# Fitting a minibinder to a NifX-family protein

A histidine on a loop is the landmark of this site, which otherwise lies mostly on helices and mixes nonpolar side chains with polar and charged ones. The target is a predicted bacterial Fe-Mo cluster-binding protein of the NifX family, and its partner is an 80-residue minibinder.

Target sequence: MKIAFTSQGTTPDAPMDPRFGRTAFLLVYDEESGQYEHCDNRQVEGVAHGAAVQTARRLFEMGAQVLVTGNGPGGNAASVLQRSGVQTFIGAGGMTVERAYAAWKSGKLQRFE

Starting binder sequence: SIEERIEELKERAPHPNMSYLFEVFYLKDMVQERLEELPEEDEERRERYEEYYEQLSELIEEALEKIEEQEEEERRRRRR

Every structure, and every verdict on whether binding rises, falls or holds, is computed rather than measured. All mutations are in the binder's second helix. Each mutant is compared with its parent, the best design so far, and its mutations are kept only if it does better.

## 1. D29E

Is the D29E mutant predicted to be a poorer binder than its parent? No, it comes out about equivalent and is not kept. Asp29 rests against target Val53 and Asn76 and hydrogen-bonds to the latter. Glutamate, one carbon longer with the same charge, preserves these contacts and also reaches target Gly50, with no evident benefit.

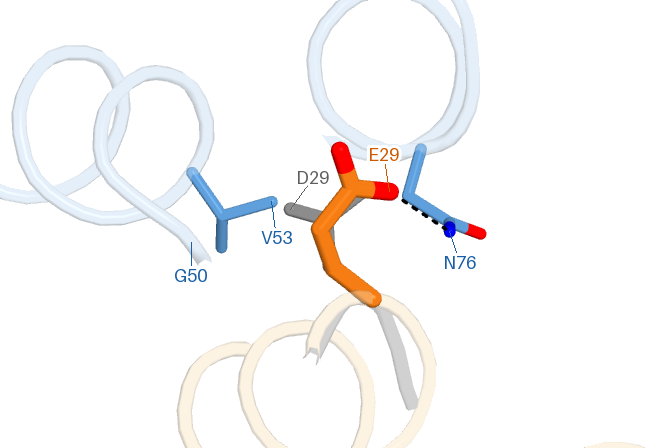
D29E beside target Gly50, Val53 and Asn76, with the old side chain gray, the new one orange and target residues blue. These views use one predicted model apiece and draw its polar contacts as dashes; some don't hold up in repeat predictions, and the text doesn't count them.

## 2. Q32S

Does Q32S enhance predicted binding? No, it reduces it. Gln32 hydrogen-bonds to target Asn76, whereas the serine mutant cannot be placed reliably on the target. Serine also forms hydrogen bonds, but is probably too short to span this gap.

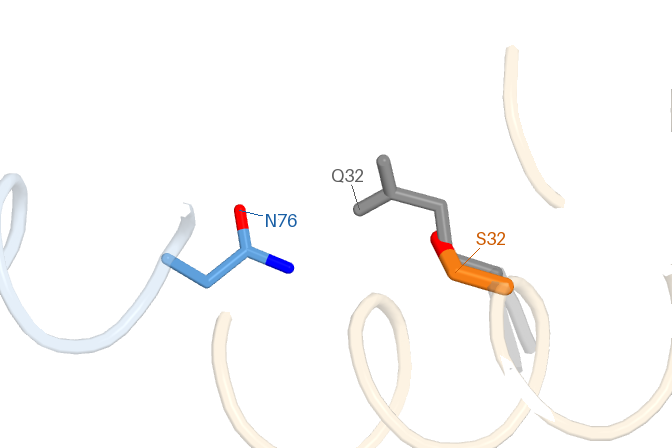
Q32S beside target Asn76.

## 3. S19L+E37K

Can S19L+E37K be regarded as beneficial for engaging the target? No, the pair is predicted to be detrimental. In the parent, Ser19 hydrogen-bonds to target Arg57, and Glu37 only grazes target His49. Leucine removes a hydroxyl and lysine reverses a charge, but the mutant has no trustworthy bound structure, and either mutation could be responsible.

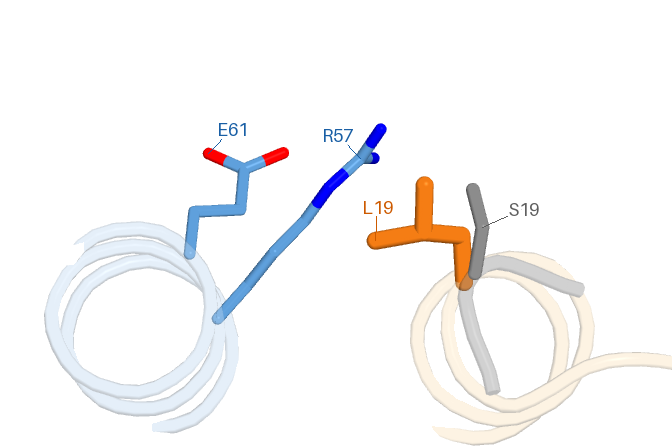
S19L beside target Arg57 and Glu61.

## 4. M30N

Is M30N expected to make a poorer binder? No, a roughly equivalent one, so the parent stays. Met30 lies against target His49; asparagine keeps that contact and adds a hydrogen bond to the histidine's backbone.

Nearby, binder Glu33 trades its hydrogen bond with His49 for one with the backbone of target Gly50, binder Glu37 bonds to His49, and binder Tyr26 meets target Val53. The loop seems to accept several polar arrangements about equally.

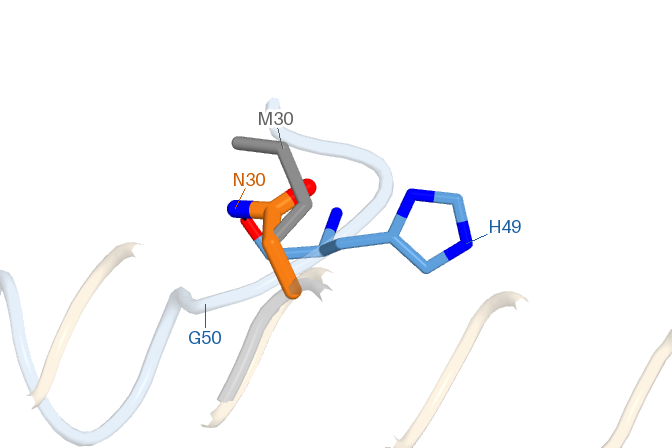
M30N beside target His49 and Gly50.

## 5. S19D+Q32S

Does S19D+Q32S strengthen binding in the model? No, it weakens it, leaving the bound arrangement uncertain. The parent's Ser19 and Gln32 hydrogen-bond to target Arg57 and Asn76, respectively. Q32S is unfavorable alone and could explain the loss, so the effect of aspartate near the arginine remains unknown.

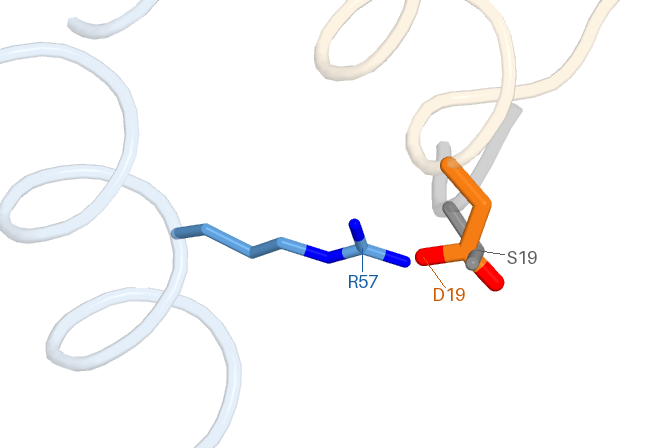
S19D beside target Arg57.

## 6. F25V

Can F25V be counted as helpful? No, it is computed to harm binding. The ring of Phe25 covers target Asn76, Ser79 and Val80, and with valine no dependable complex emerges. Though still hydrophobic, valine is smaller and less suited to a helix, so it probably cannot cover the same patch.

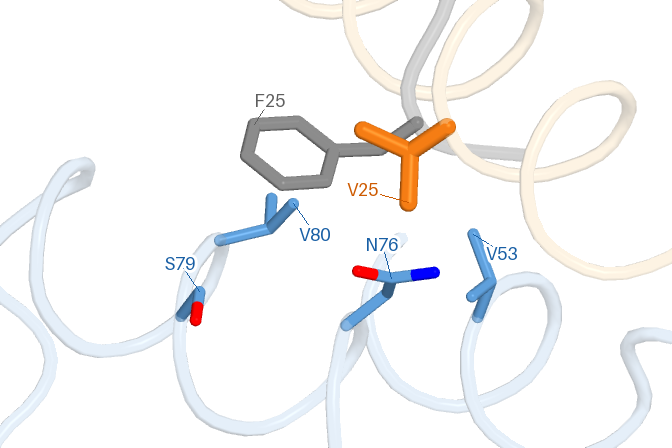
F25V beside target Val53, Asn76, Ser79 and Val80.

## 7. E33P

Is the E33P mutant modelled as a poorer binder? No, it is about equal to the parent, which remains in place. Glu33 both touches and hydrogen-bonds to target His49, while proline only touches it. Elsewhere, binder Leu21 gains contact with target Val80, and binder Tyr26 hydrogen-bonds to target Gln54. Proline usually disturbs helices, so the tolerance is surprising; the lost bond may be dispensable or offset by these gains.

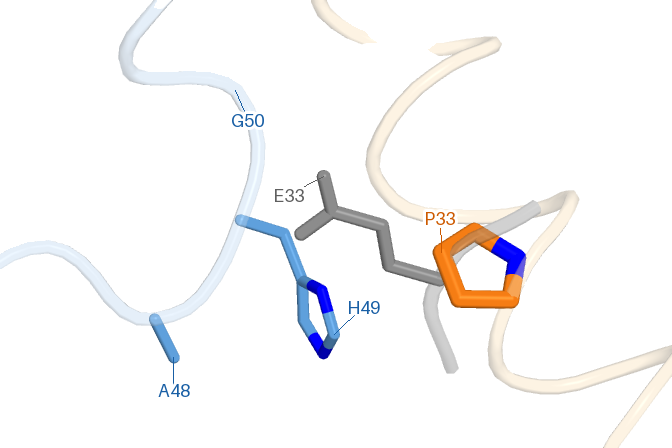
E33P beside target Ala48, His49 and Gly50.

## 8. F25Q+E33L

Does F25Q+E33L enhance computed binding? No, it reduces it sharply, and no convincing bound structure is found. A flexible polar amide replaces the ring that lies on target Asn76, Ser79 and Val80, and leucine cannot make Glu33's hydrogen bond to target His49. F25V and E33P make the lost ring the likelier cause, although neither of the present mutations is tested alone.

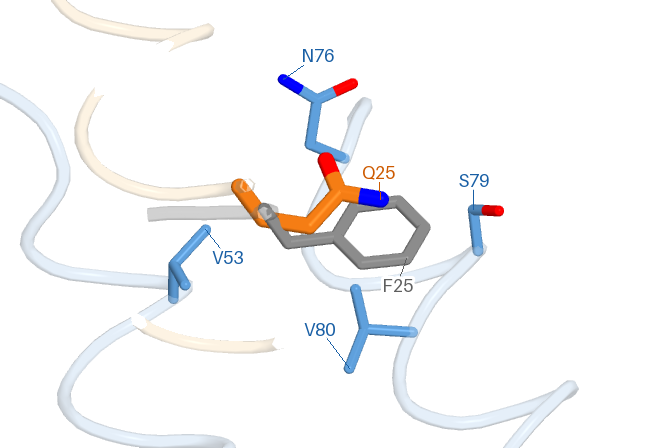
F25Q beside target Val53, Asn76, Ser79 and Val80.

## 9. E23M+D29T

Can E23M+D29T be considered beneficial? No, it is detrimental to predicted binding, and the binder's placement becomes unclear. Methionine cannot form Glu23's salt bridge with target Arg57, while branched, neutral threonine replaces an aspartate that touches target Val53 and bonds to Asn76. Two acidic groups disappear together, and their shares of the loss cannot be separated.

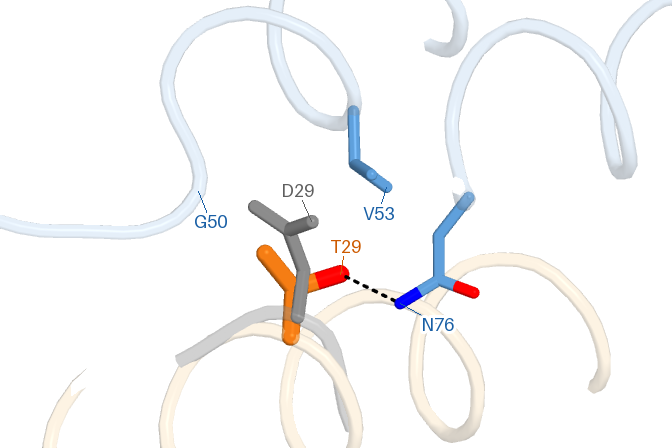
D29T beside target Gly50, Val53 and Asn76.

## 10. S19Y

Is S19Y predicted to bind more poorly than the parent? No, about equally, and it is not adopted. Serine's hydrogen bond to target Arg57 gives way to a tyrosine resting on target Phe60 and Glu61. That bond appears replaceable, at least when the new side chain finds contacts of its own.

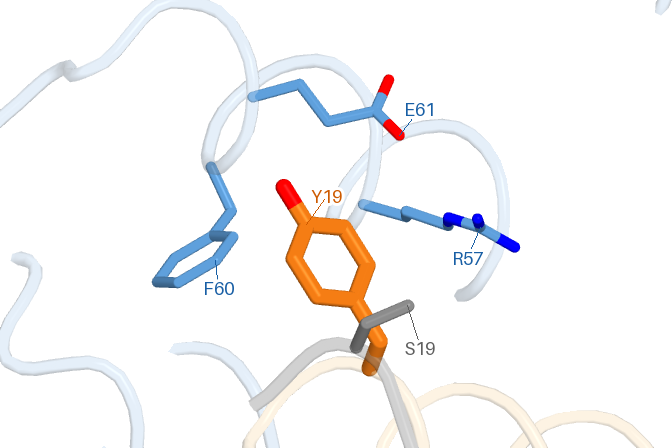
S19Y beside target Arg57, Phe60 and Glu61.

## 11. E23W

Does E23W improve the expected binding? No, it lowers it. Glu23 pairs with the positive charge of target Arg57, whereas bulky, neutral tryptophan yields no reliable complex. Together with E23M+D29T, this suggests that the salt bridge matters, though tryptophan's size could also interfere.

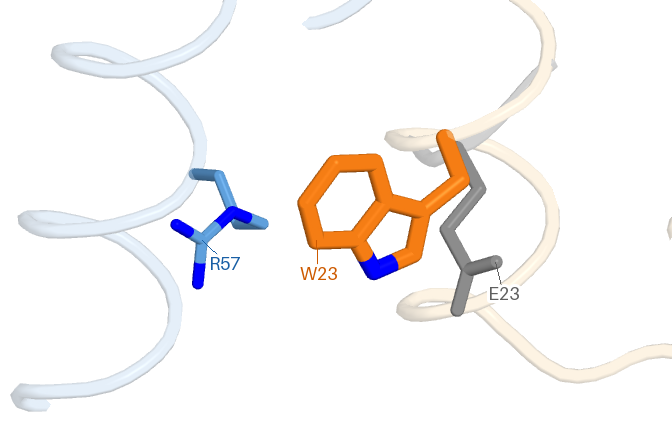
E23W beside target Arg57.

## 12. F22W

Can F22W be regarded as an aid to binding? No, it is predicted to be a hindrance. Phe22 nestles among target Ala56, Arg57, Phe60 and Val80, and the tryptophan mutant finds no well-defined position on the target. Both residues are aromatic, so the likely problem is fitting a double ring into space suited to a single one.

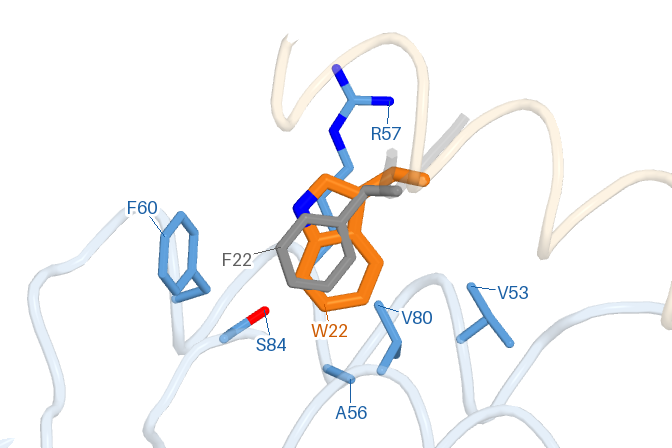
F22W among target Val53, Ala56, Arg57, Phe60, Val80 and Ser84.

## 13. Q32M

Is the Q32M mutant a poorer binder in the model? Yes, and how it sits on the target is uncertain. Methionine has roughly glutamine's reach but lacks the amide that hydrogen-bonds to target Asn76. Taken with Q32S, this implies that the position needs both length and a polar tip.

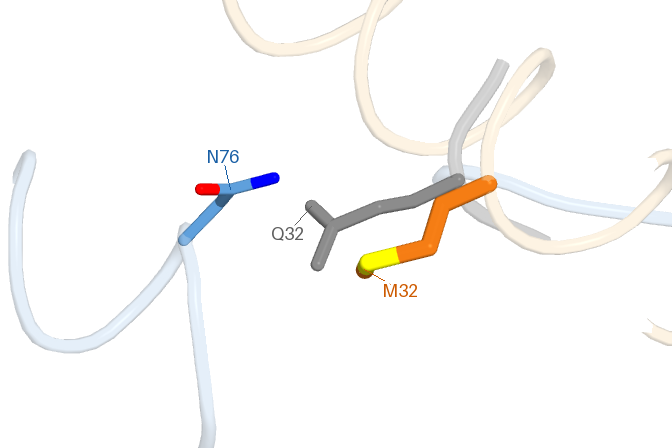
Q32M beside target Asn76.

## 14. R34M

Does R34M enhance predicted binding? Yes, it does, and this mutant becomes the parent. Arg34 and Met34 both lie against target His49, so the contacts do not explain the gain. One possibility is that a neutral, flexible side chain suits the histidine ring better than a positively charged one.

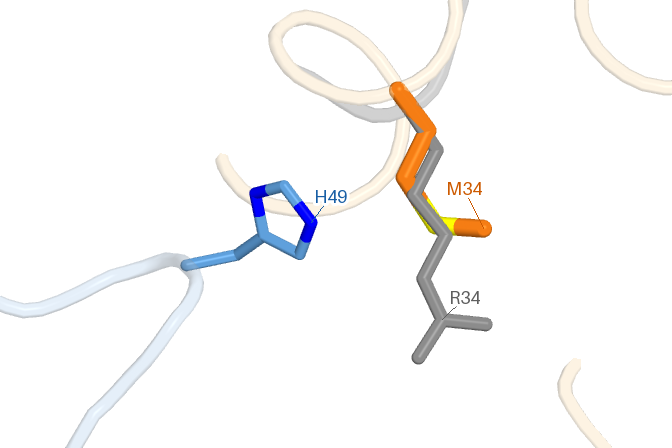
R34M beside target His49.

## 15. S19E+D29H

Can S19E+D29H be called beneficial on the R34M parent? No, it is computed to be strongly detrimental, with no credible bound structure. Glutamate replaces the serine bonded to target Arg57, and histidine replaces the aspartate lying against target Val53 and Asn76. A ring may fit badly where either acid is accepted, but the mutation at position 19 could also be responsible.

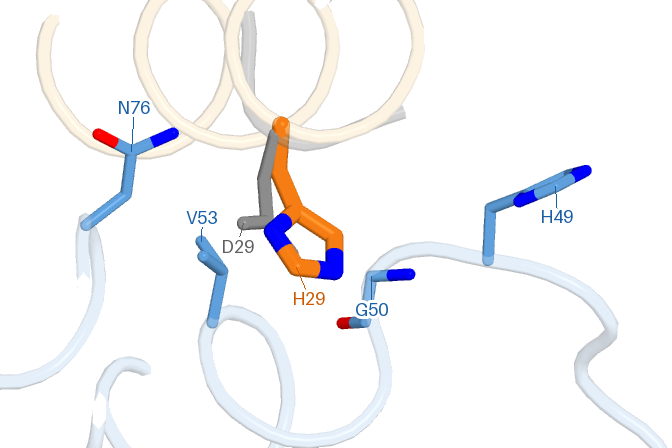
D29H beside target His49, Gly50, Val53 and Asn76.

## 16. L21D

Is L21D expected to give a poorer binder? Yes, so the parent still carries only R34M. Leu21 just brushes target Arg83, whereas aspartate forms a salt bridge with it, and binder Phe25 now touches that arginine too. These added contacts do not account for the decline. Aspartate's weak helix preference, or the cost of putting charge beside a nonpolar patch, may outweigh them.

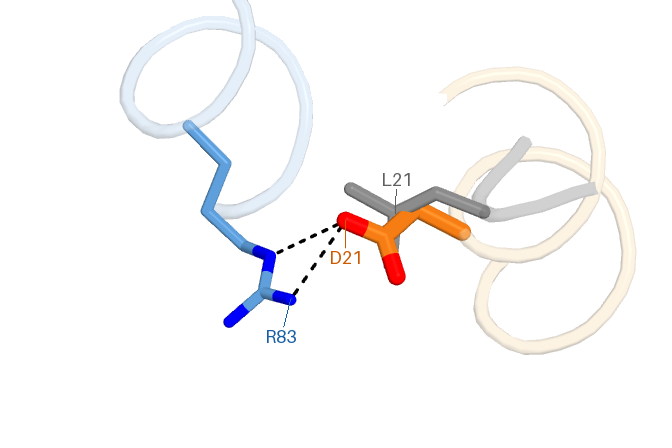
L21D beside target Arg83.

## 17. F25Y+D29E

Does F25Y+D29E strengthen modelled binding? Yes, and both mutations join R34M in the parent. Tyr25 retains phenylalanine's contacts with target Asn76, Ser79 and Val80. Glu29 still touches target Val53 and Asn76 and reaches Gly50, but lacks aspartate's hydrogen bond to Asn76. Binder Glu37 also settles against target His49.

D29E alone makes little difference to the starting design, which hints at a role for tyrosine or for the combination. F25Y is never tested alone, however, and the parent has changed, so the credit stays with the pair.

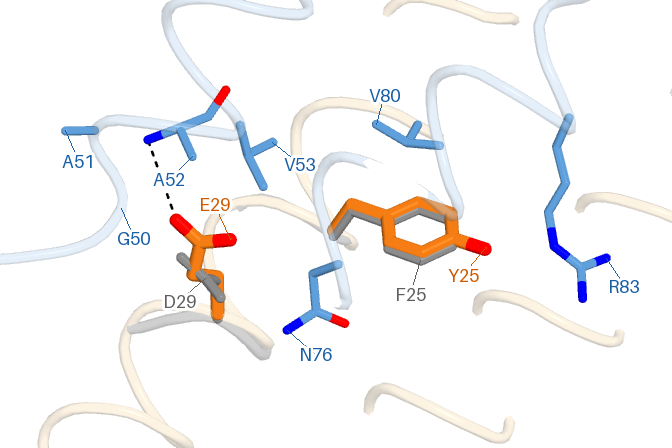
F25Y+D29E among target Gly50, Ala51, Ala52, Val53, Asn76, Val80 and Arg83.

## 18. K28R

Can K28R be regarded as beneficial for engaging the target? Yes, the predicted benefit is large, and the mutation is kept. Lys28 simply rests against target Asn76, while arginine hydrogen-bonds to it. Binder Tyr25 gains contact with target Val53 and a hydrogen bond to Ser79, and binder Glu29 reaches target Ala52.

The charge is unchanged, so the gain plausibly comes from arginine's longer reach and broad, hydrogen-donating tip, along with a closer fit of its neighbors.

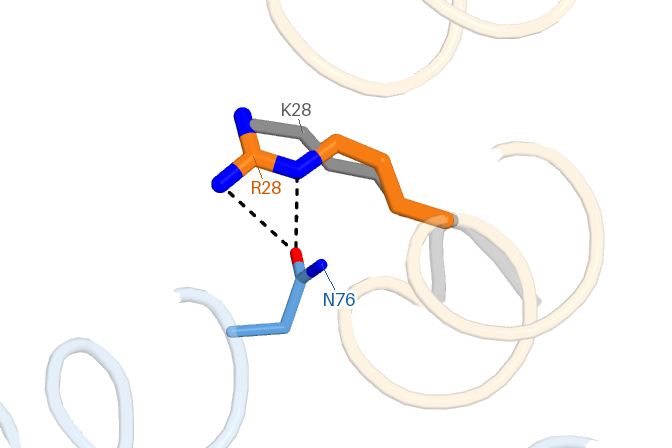
K28R beside target Asn76.

## Which design comes out best?

The best design carries F25Y+K28R+D29E+R34M and is predicted to bind far better than the starting one, with an interface that is modelled confidently.

Final binder sequence: SIEERIEELKERAPHPNMSYLFEVYYLREMVQEMLEELPEEDEERRERYEEYYEQLSELIEEALEKIEEQEEEERRRRRR

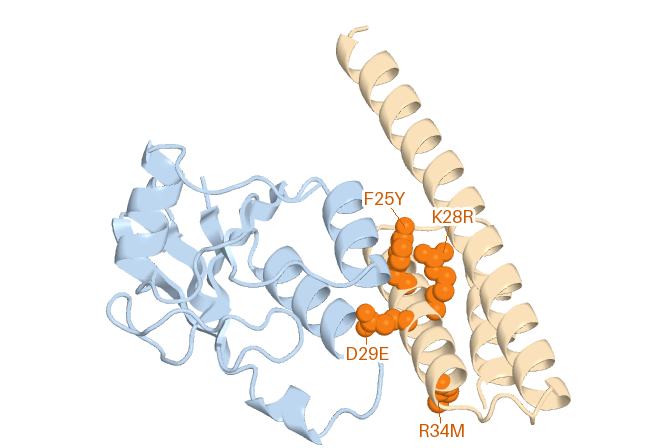
The whole final complex, with the target pale blue, the binder pale orange and side chains that differ from the start as orange spheres.

## What does this target want from a binder?

The predictions favor a helix with an aromatic center. Binder Phe22 fits among target Ala56, Arg57, Phe60, Val80 and Ser84, flanked by the nonpolar binder residues Met18 and Leu21. Binder Tyr25 covers target Val53, Asn76 and Val80 and bonds to Ser79, while binder Tyr26 bonds to target Gln54.

Around that center, they favor long polar side chains: binder Glu23 opposite target Arg57, binder Arg28 and Gln32 both bonding to target Asn76, and an acid at position 29, where the final glutamate bonds to the backbone of target Ala52 and Val53. Beside target His49, binder positions 30 and 33 tolerate some change, and position 34 does better with methionine than with arginine.

The predictions argue against enlarging Phe22, removing the ring at 25, giving up the acid at 23, making position 32 short or nonpolar, and placing aspartate at 21, even though it adds a salt bridge.